Client: My target is a CENP-V/GFA domain-containing protein from Sphingomonadales: MPNASDSDNASAEEVALDGGCACGAVRYRLEEKPYDSGWCHCRVCQHISGAGGMVFTTVHLDRYRILAGEEHIGRFASTSFGTRSFCRTCGSPLTIHVRHQADEIDIAAGTLDDPEEIAPAFQLYTAEAPSWMPMMAFLPRYKALRPKTRGLDEGVTEAG

The starting minibinder is: MTEQQRADRAEADRLVDELLDLEERGIDDPANPEYFRVFVRLTELPGGYQLYFNRLQQVRAAR

Predicted structure:
Amino acid sequence: MPNASDSDNASAEEVALDGGCACGAVRYRLEEKPYDSGWCHCRVCQHISGAGGMVFTTVHLDRYRILAGEEHIGRFASTSFGTRSFCRTCGSPLTIHVRHQADEIDIAAGTLDDPEEIAPAFQLYTAEAPSWMPMMAFLPRYKALRPKTRGLDEGVTEAG
Amino acid sequence: MTEQQRADRAEADRLVDELLDLEERGIDDPANPEYFRVFVRLTELPGGYQLYFNRLQQVRAAR
Repeated sequence: MPNASDSDNASAEEVALDGGCACGAVRYRLEEKPYDSGWCHCRVCQHISGAGGMVFTTVHLDRYRILAGEEHIGRFASTSFGTRSFCRTCGSPLTIHVRHQADEIDIAAGTLDDPEEIAPAFQLYTAEAPSWMPMMAFLPRYKALRPKTRGLDEGVTEAG
Repeated sequence: MTEQQRADRAEADRLVDELLDLEERGIDDPANPEYFRVFVRLTELPGGYQLYFNRLQQVRAAR
């Protein structure tokens, strides 16, 4: 249990979800309940993870705190709009920060100490998923991004 | 190289040019439907992401 309840600036929810890379060199804390948890099956996520996709969960950037190992964090500007972080020692992917979502950061949910703290609620880029990747029949599937993602009202295509 | 491989490569070249042109004009938000459509069509092709990344690195080095 976090000790944030003793702080003058304790959040109303007093949430602390810890996580880190496989080797333990990088440790982080999420200071709010994450939101917008989902699968991403885009080809970049496939190349980064070596799997058919990745589960991400989102927090506001000022609620994502590095507890240890900042010097072990590598960064990879994988596209013009996004930078991924990873552990330089063990290779664990940790985050993606998207320029057009500057106030938020997406966490690789498999790096949480307790991955049951979140559950994916949707599936993005499903047309990109390899045929051997099972899709969750009960979750919404989007060929692209969800409508109204990150405050963008127009032009966002949803999966059928 | 097969006809399909040749066609895929030609399509990837066209899509990279289109994507980089969009980015140069400031259209680089993945939520933008035109940007997203081009990006996904490119990355679905064999080697598409790598071609884009290599060209992006050239653009970055020129700045």

How does it sit?

Consultant: Binder E23 and the following loop meet target S80, F81, R99 and H100. Helix 2 reaches target R43, V44, Y125 and E128, while helix 3 follows the target's F76 to S80 stretch. Nothing here is measured: structures and effects alike are computed predictions.

Client: Tell me if V40I+Y52V compromises binding.

Consultant: Yes, severely, as predicted. Binder V40 rests against target Y125 and E128, and binder Y52 hydrogen-bonds to the target's S80 backbone, which a valine side chain cannot do. The mutant has no reliable placement.

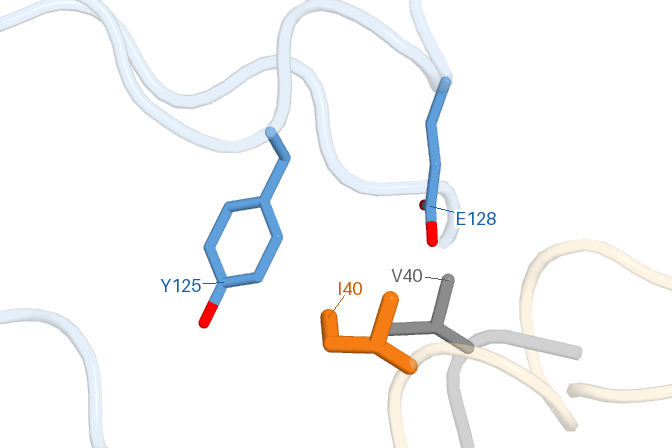
V40I, old side chain gray and new orange, with target Y125 and E128 in blue. Only one of the repeated predictions is pictured each time, with dashes for its possible hydrogen bonds; the description keeps to bonds found in a majority of the models.

Client: Does V40S+T43R favour binding or disfavour it?

Consultant: Neither, the predictions suggest. Serine gives up most packing on target Y125 and E128, while arginine reaches both and forms a salt bridge with E128, perhaps compensating. The parent sequence stays.

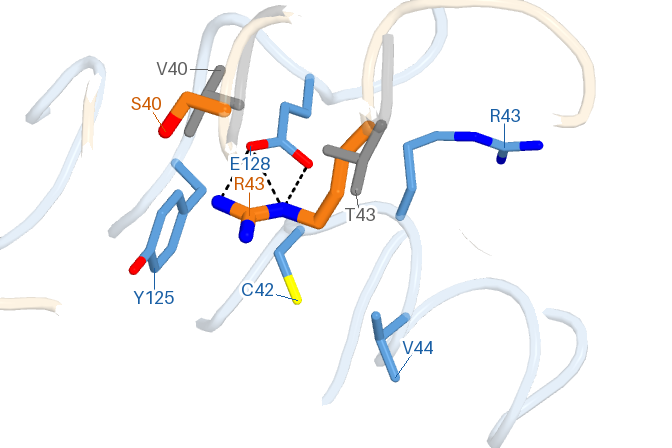
V40S+T43R with target R43, Y125 and E128.

Client: Before I order Y35H+R60K, does it hurt binding?

Consultant: Yes, predicted binding suffers. Histidine still meets target F81, but lysine loses arginine's hydrogen bonds to the target backbone at A77 and T79, the likelier cost.

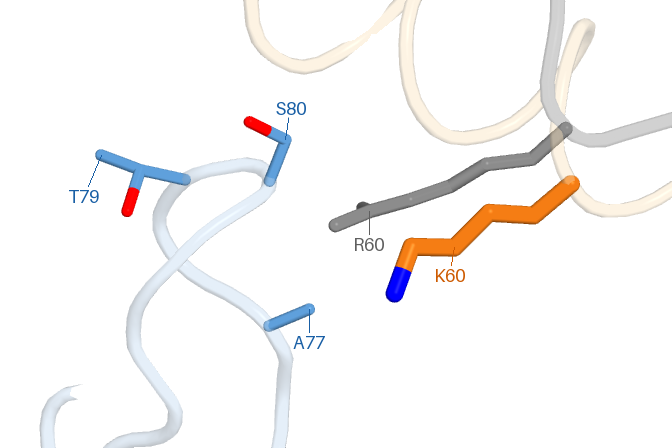
R60K with target A77, T79 and S80.

Client: Tell me if A31I+Y52F compromises binding.

Consultant: Yes, modelled binding weakens. Isoleucine adds loop packing against target H100, G151 and L152, but phenylalanine lacks the hydroxyl that bonds to target S80 and only grazes T79.

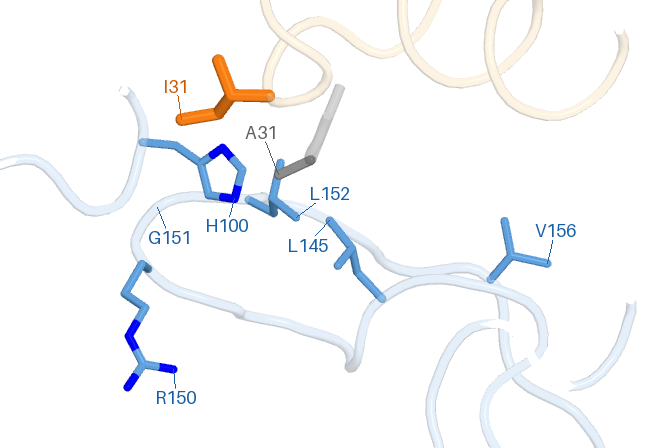
A31I with target H100, G151 and L152.

Client: Does D28N+F53M favour binding or disfavour it?

Consultant: It strongly disfavours predicted binding. Methionine keeps contact with target F76 and S78. Neutral asparagine trades a salt bridge to target R99 and a hydrogen bond to H100 for a bond to the S80 backbone, suggesting the charge matters.

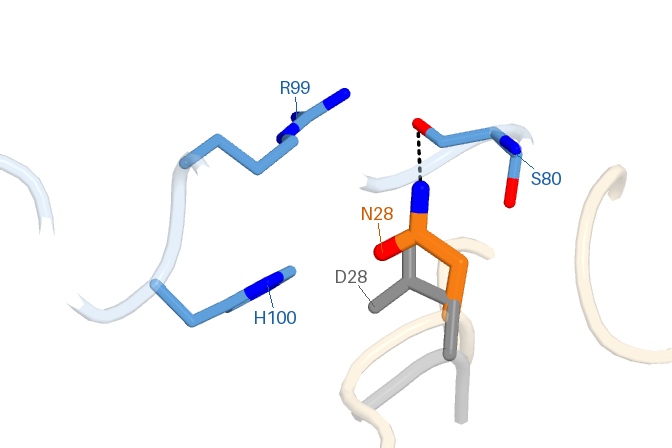
D28N with target S80, R99 and H100.

Client: Before P33Q+Y52F goes on the order sheet, does it hurt?

Consultant: Yes, binding is expected to suffer. Binder position 33 stays peripheral, and the bond to target S80 disappears again. Both Y52F mutants fare worse, which points to the hydroxyl without isolating it.

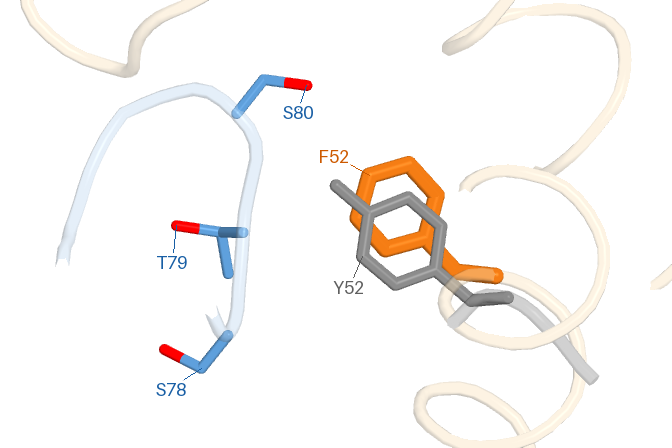
Y52F with target S78, T79 and S80.

Client: Tell me if A31I+F53L compromises binding.

Consultant: Yes, in the prediction. Isoleucine reaches target G151, but the smaller leucine keeps only target F76, losing S78. Binder D28 also loses its hydrogen bond to target H100, so either replacement could be responsible.

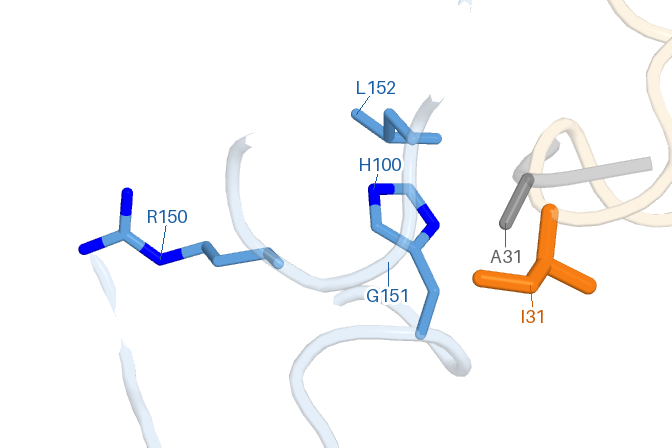
A31I with target H100, G151 and L152, the old binder overlaid on the new pose.

Client: Is D28K+Y49L favourable or unfavourable?

Consultant: Very unfavourable for predicted binding, and no dependable pose emerges. Lysine would put positive charge beside target R99, and leucine cannot make tyrosine's hydrogen bond to the target's S78 backbone.

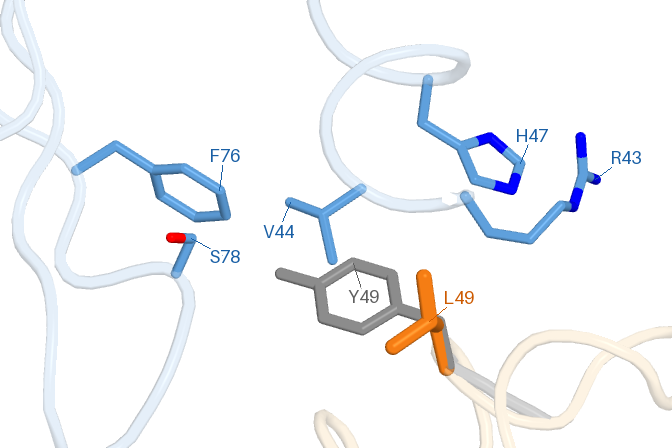
Y49L overlaid on the parent's pose, with target V44 and S78.

Client: Before I order F36L+T43R, does it hurt binding?

Consultant: No, it is predicted to help, and this becomes the parent sequence. On helix 2, leucine keeps target Y125 and A144 and adds L145, while arginine turns a hydrogen bond with target E128 into a salt bridge. Binder E44 also stops crowding that like charge. Either replacement may contribute.

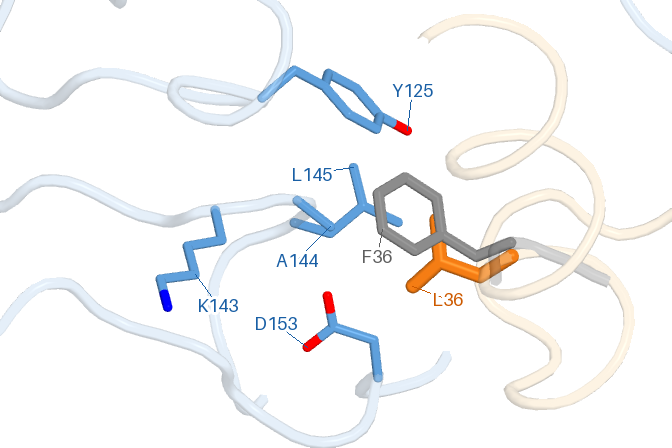
F36L with target Y125, A144 and L145.

Client: Tell me if D28F+L36V compromises binding.

Consultant: Yes, predicted binding falls sharply, leaving the pose uncertain. Phenylalanine cannot form the salt bridge with target R99, and the shorter valine may miss target Y125, A144 and L145.

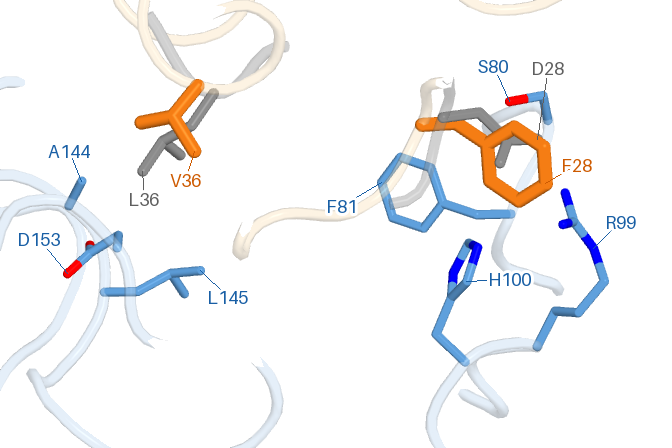
D28F+L36V overlaid on the parent's pose, with target R99, H100, A144 and L145.

Client: Does L36I+Q50Y favour binding or disfavour it?

Consultant: Neither, as modelled, so the parent sequence stays. Isoleucine retains target Y125 and A144. Tyrosine gives up glutamine's hydrogen bond to target H47, which therefore seems dispensable.

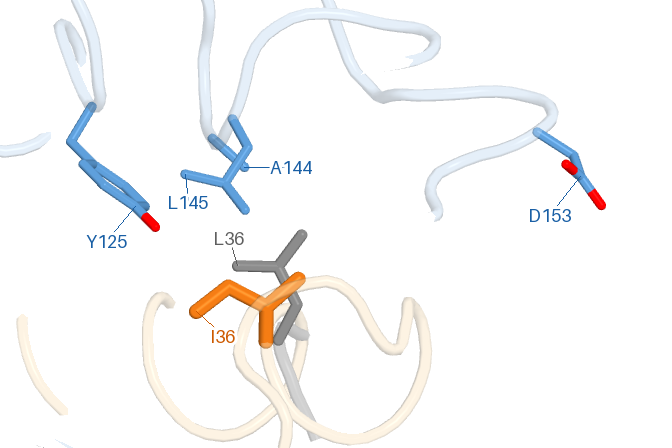
L36I with target Y125, A144 and L145.

Client: Before I order E23P+V40I, does it hurt?

Consultant: Yes, predicted binding suffers greatly, with no trustworthy pose. Proline cannot keep the hydrogen bond to target S80 and may distort helix 1. Isoleucine might crowd target Y125 and E128, though neither V40I mutant tests it alone.

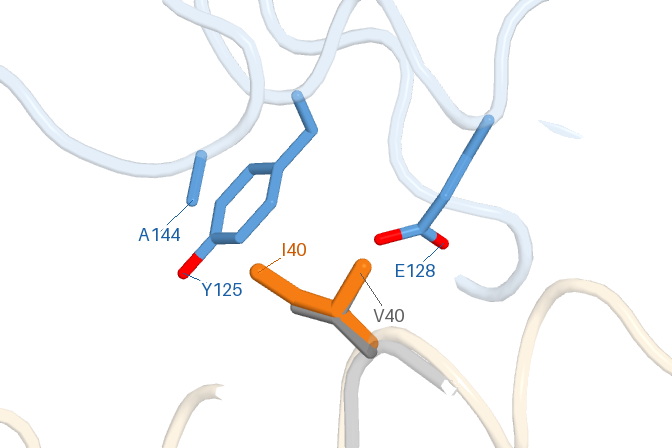
V40I overlaid on the parent's pose, with target Y125 and E128.

Client: Tell me if D29W+L36K compromises binding.

Consultant: Yes, heavily, in the prediction. Bulky tryptophan replaces a loop aspartate against target H100, and lysine brings positive charge toward target Y125 and L145. Without a settled pose, the cause is unclear.

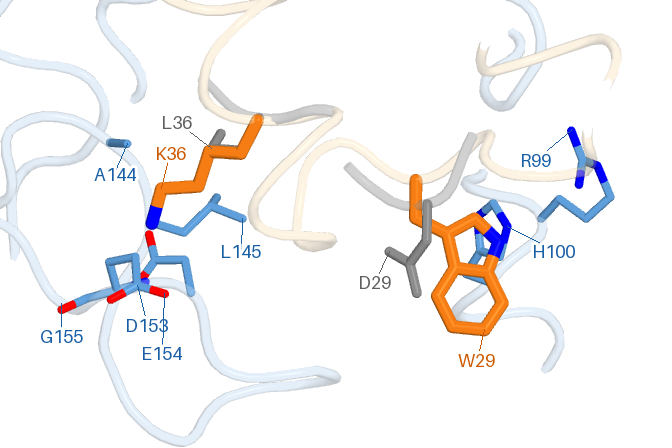
D29W+L36K overlaid on the parent's pose, with target H100, A144 and L145.

Client: Does L36D+E44I favour binding or disfavour it?

Consultant: It favours predicted binding and becomes the parent sequence. Aspartate hydrogen-bonds to target Y125 and the L145 backbone. Isoleucine lies against target E128, plausibly easier without a negative charge. In the loop, binder D29 gains a salt bridge to target R150, and binder A31 meets target T149 and L152. The credit cannot be divided.

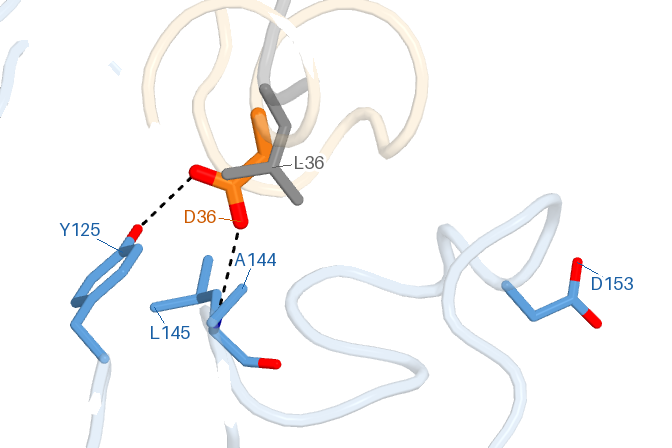
L36D with target Y125, A144 and L145.

Client: Before I order R37N+Y49A, does it hurt binding?

Consultant: Yes, badly, as computed. Binder position 37 has no lasting contact either way, so alanine is the likelier cause: it loses tyrosine's bond to target S78 and most packing on target V44.

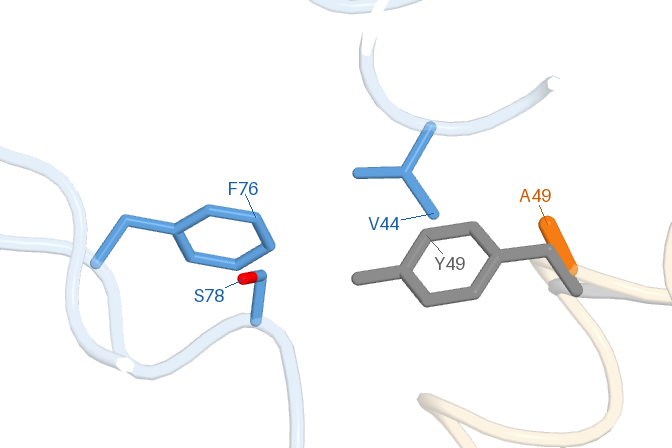
Y49A with target V44, F76 and S78.

Client: Tell me if F53M+L56A compromises binding.

Consultant: Yes, a large loss is predicted. Methionine holds target F76 but not S78, and alanine no longer reaches target T79 and S80. Helix 3 seems to need bulk along this strand.

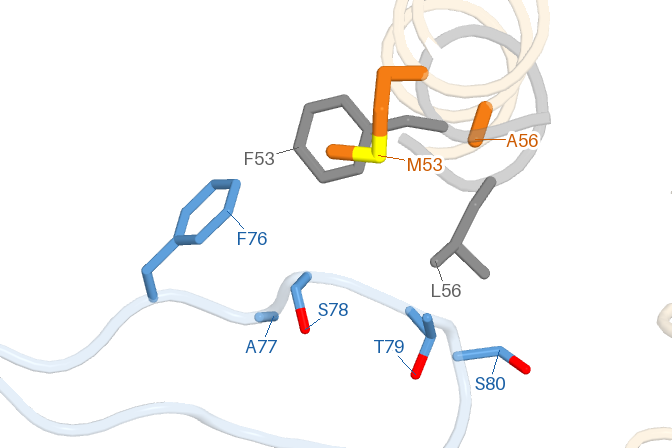
F53M+L56A with target F76 through S80.

Client: Does P33I+R43Y favour binding or disfavour it?

Consultant: It strongly disfavours modelled binding. Isoleucine stays off the target. Tyrosine leans on target R43 and V44 but forfeits the salt bridge to target E128, probably the main loss.

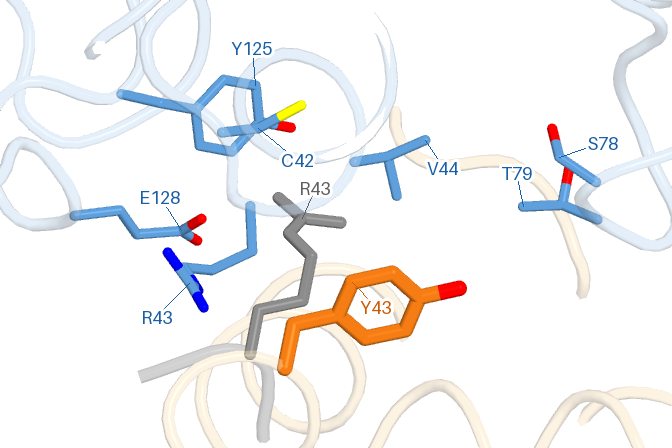
Binder R43Y with target R43, V44 and E128.

Client: Before I order P30M+I44D, does it hurt?

Consultant: Yes, expected binding drops steeply, and the mutant cannot be placed reliably. Binder P30 rests on target F81 and may brace the loop, while aspartate would return negative charge beside target E128.

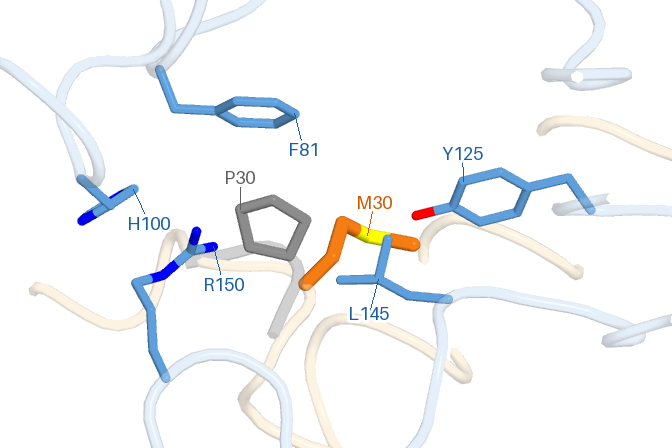
P30M overlaid on the parent's pose, with target F81 and H100.

Client: Which design comes out best?

Consultant: The one carrying F36D+T43R+E44I relative to the start, which it far surpasses in the predictions, with a confidently modelled interface: MTEQQRADRAEADRLVDELLDLEERGIDDPANPEYDRVFVRLRILPGGYQLYFNRLQQVRAAR

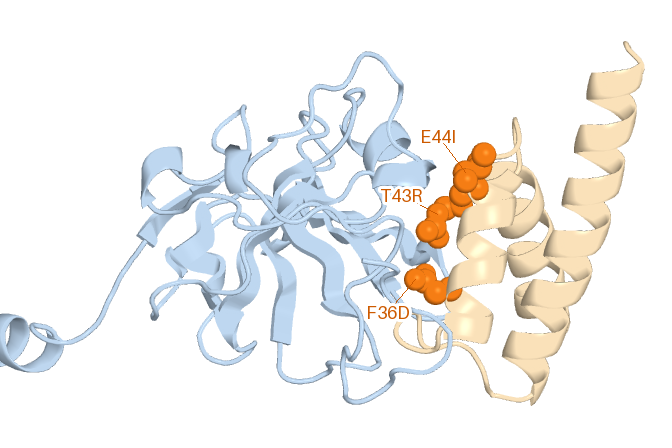
The final complex, target pale blue and binder pale orange, with changed side chains as orange spheres.

Client: What does this target want from a binder?

Consultant: The predictions favour large side chains on helix 3 along the target's F76 to S80 stretch: binder Y49, Y52 and R60 for hydrogen bonds to its backbone, and binder F53 and L56 for packing. In the loop, they favour acidic D28 and D29 facing target R99 and R150, with binder P30 against target F81.

On helix 2, they favour arginine at 43 and nonpolar isoleucine at 44 beside target E128. Binder position 36 accepts leucine or isoleucine for packing, or, in the best design, aspartate for hydrogen bonds to target Y125 and L145.

They disfavour removing the charge at binder 28, dropping the hydroxyl at 52, shrinking the helix 3 contacts, and placing proline at 23 or aspartate at 44. Every mutant pairs two replacements, so each single-position preference remains an inference.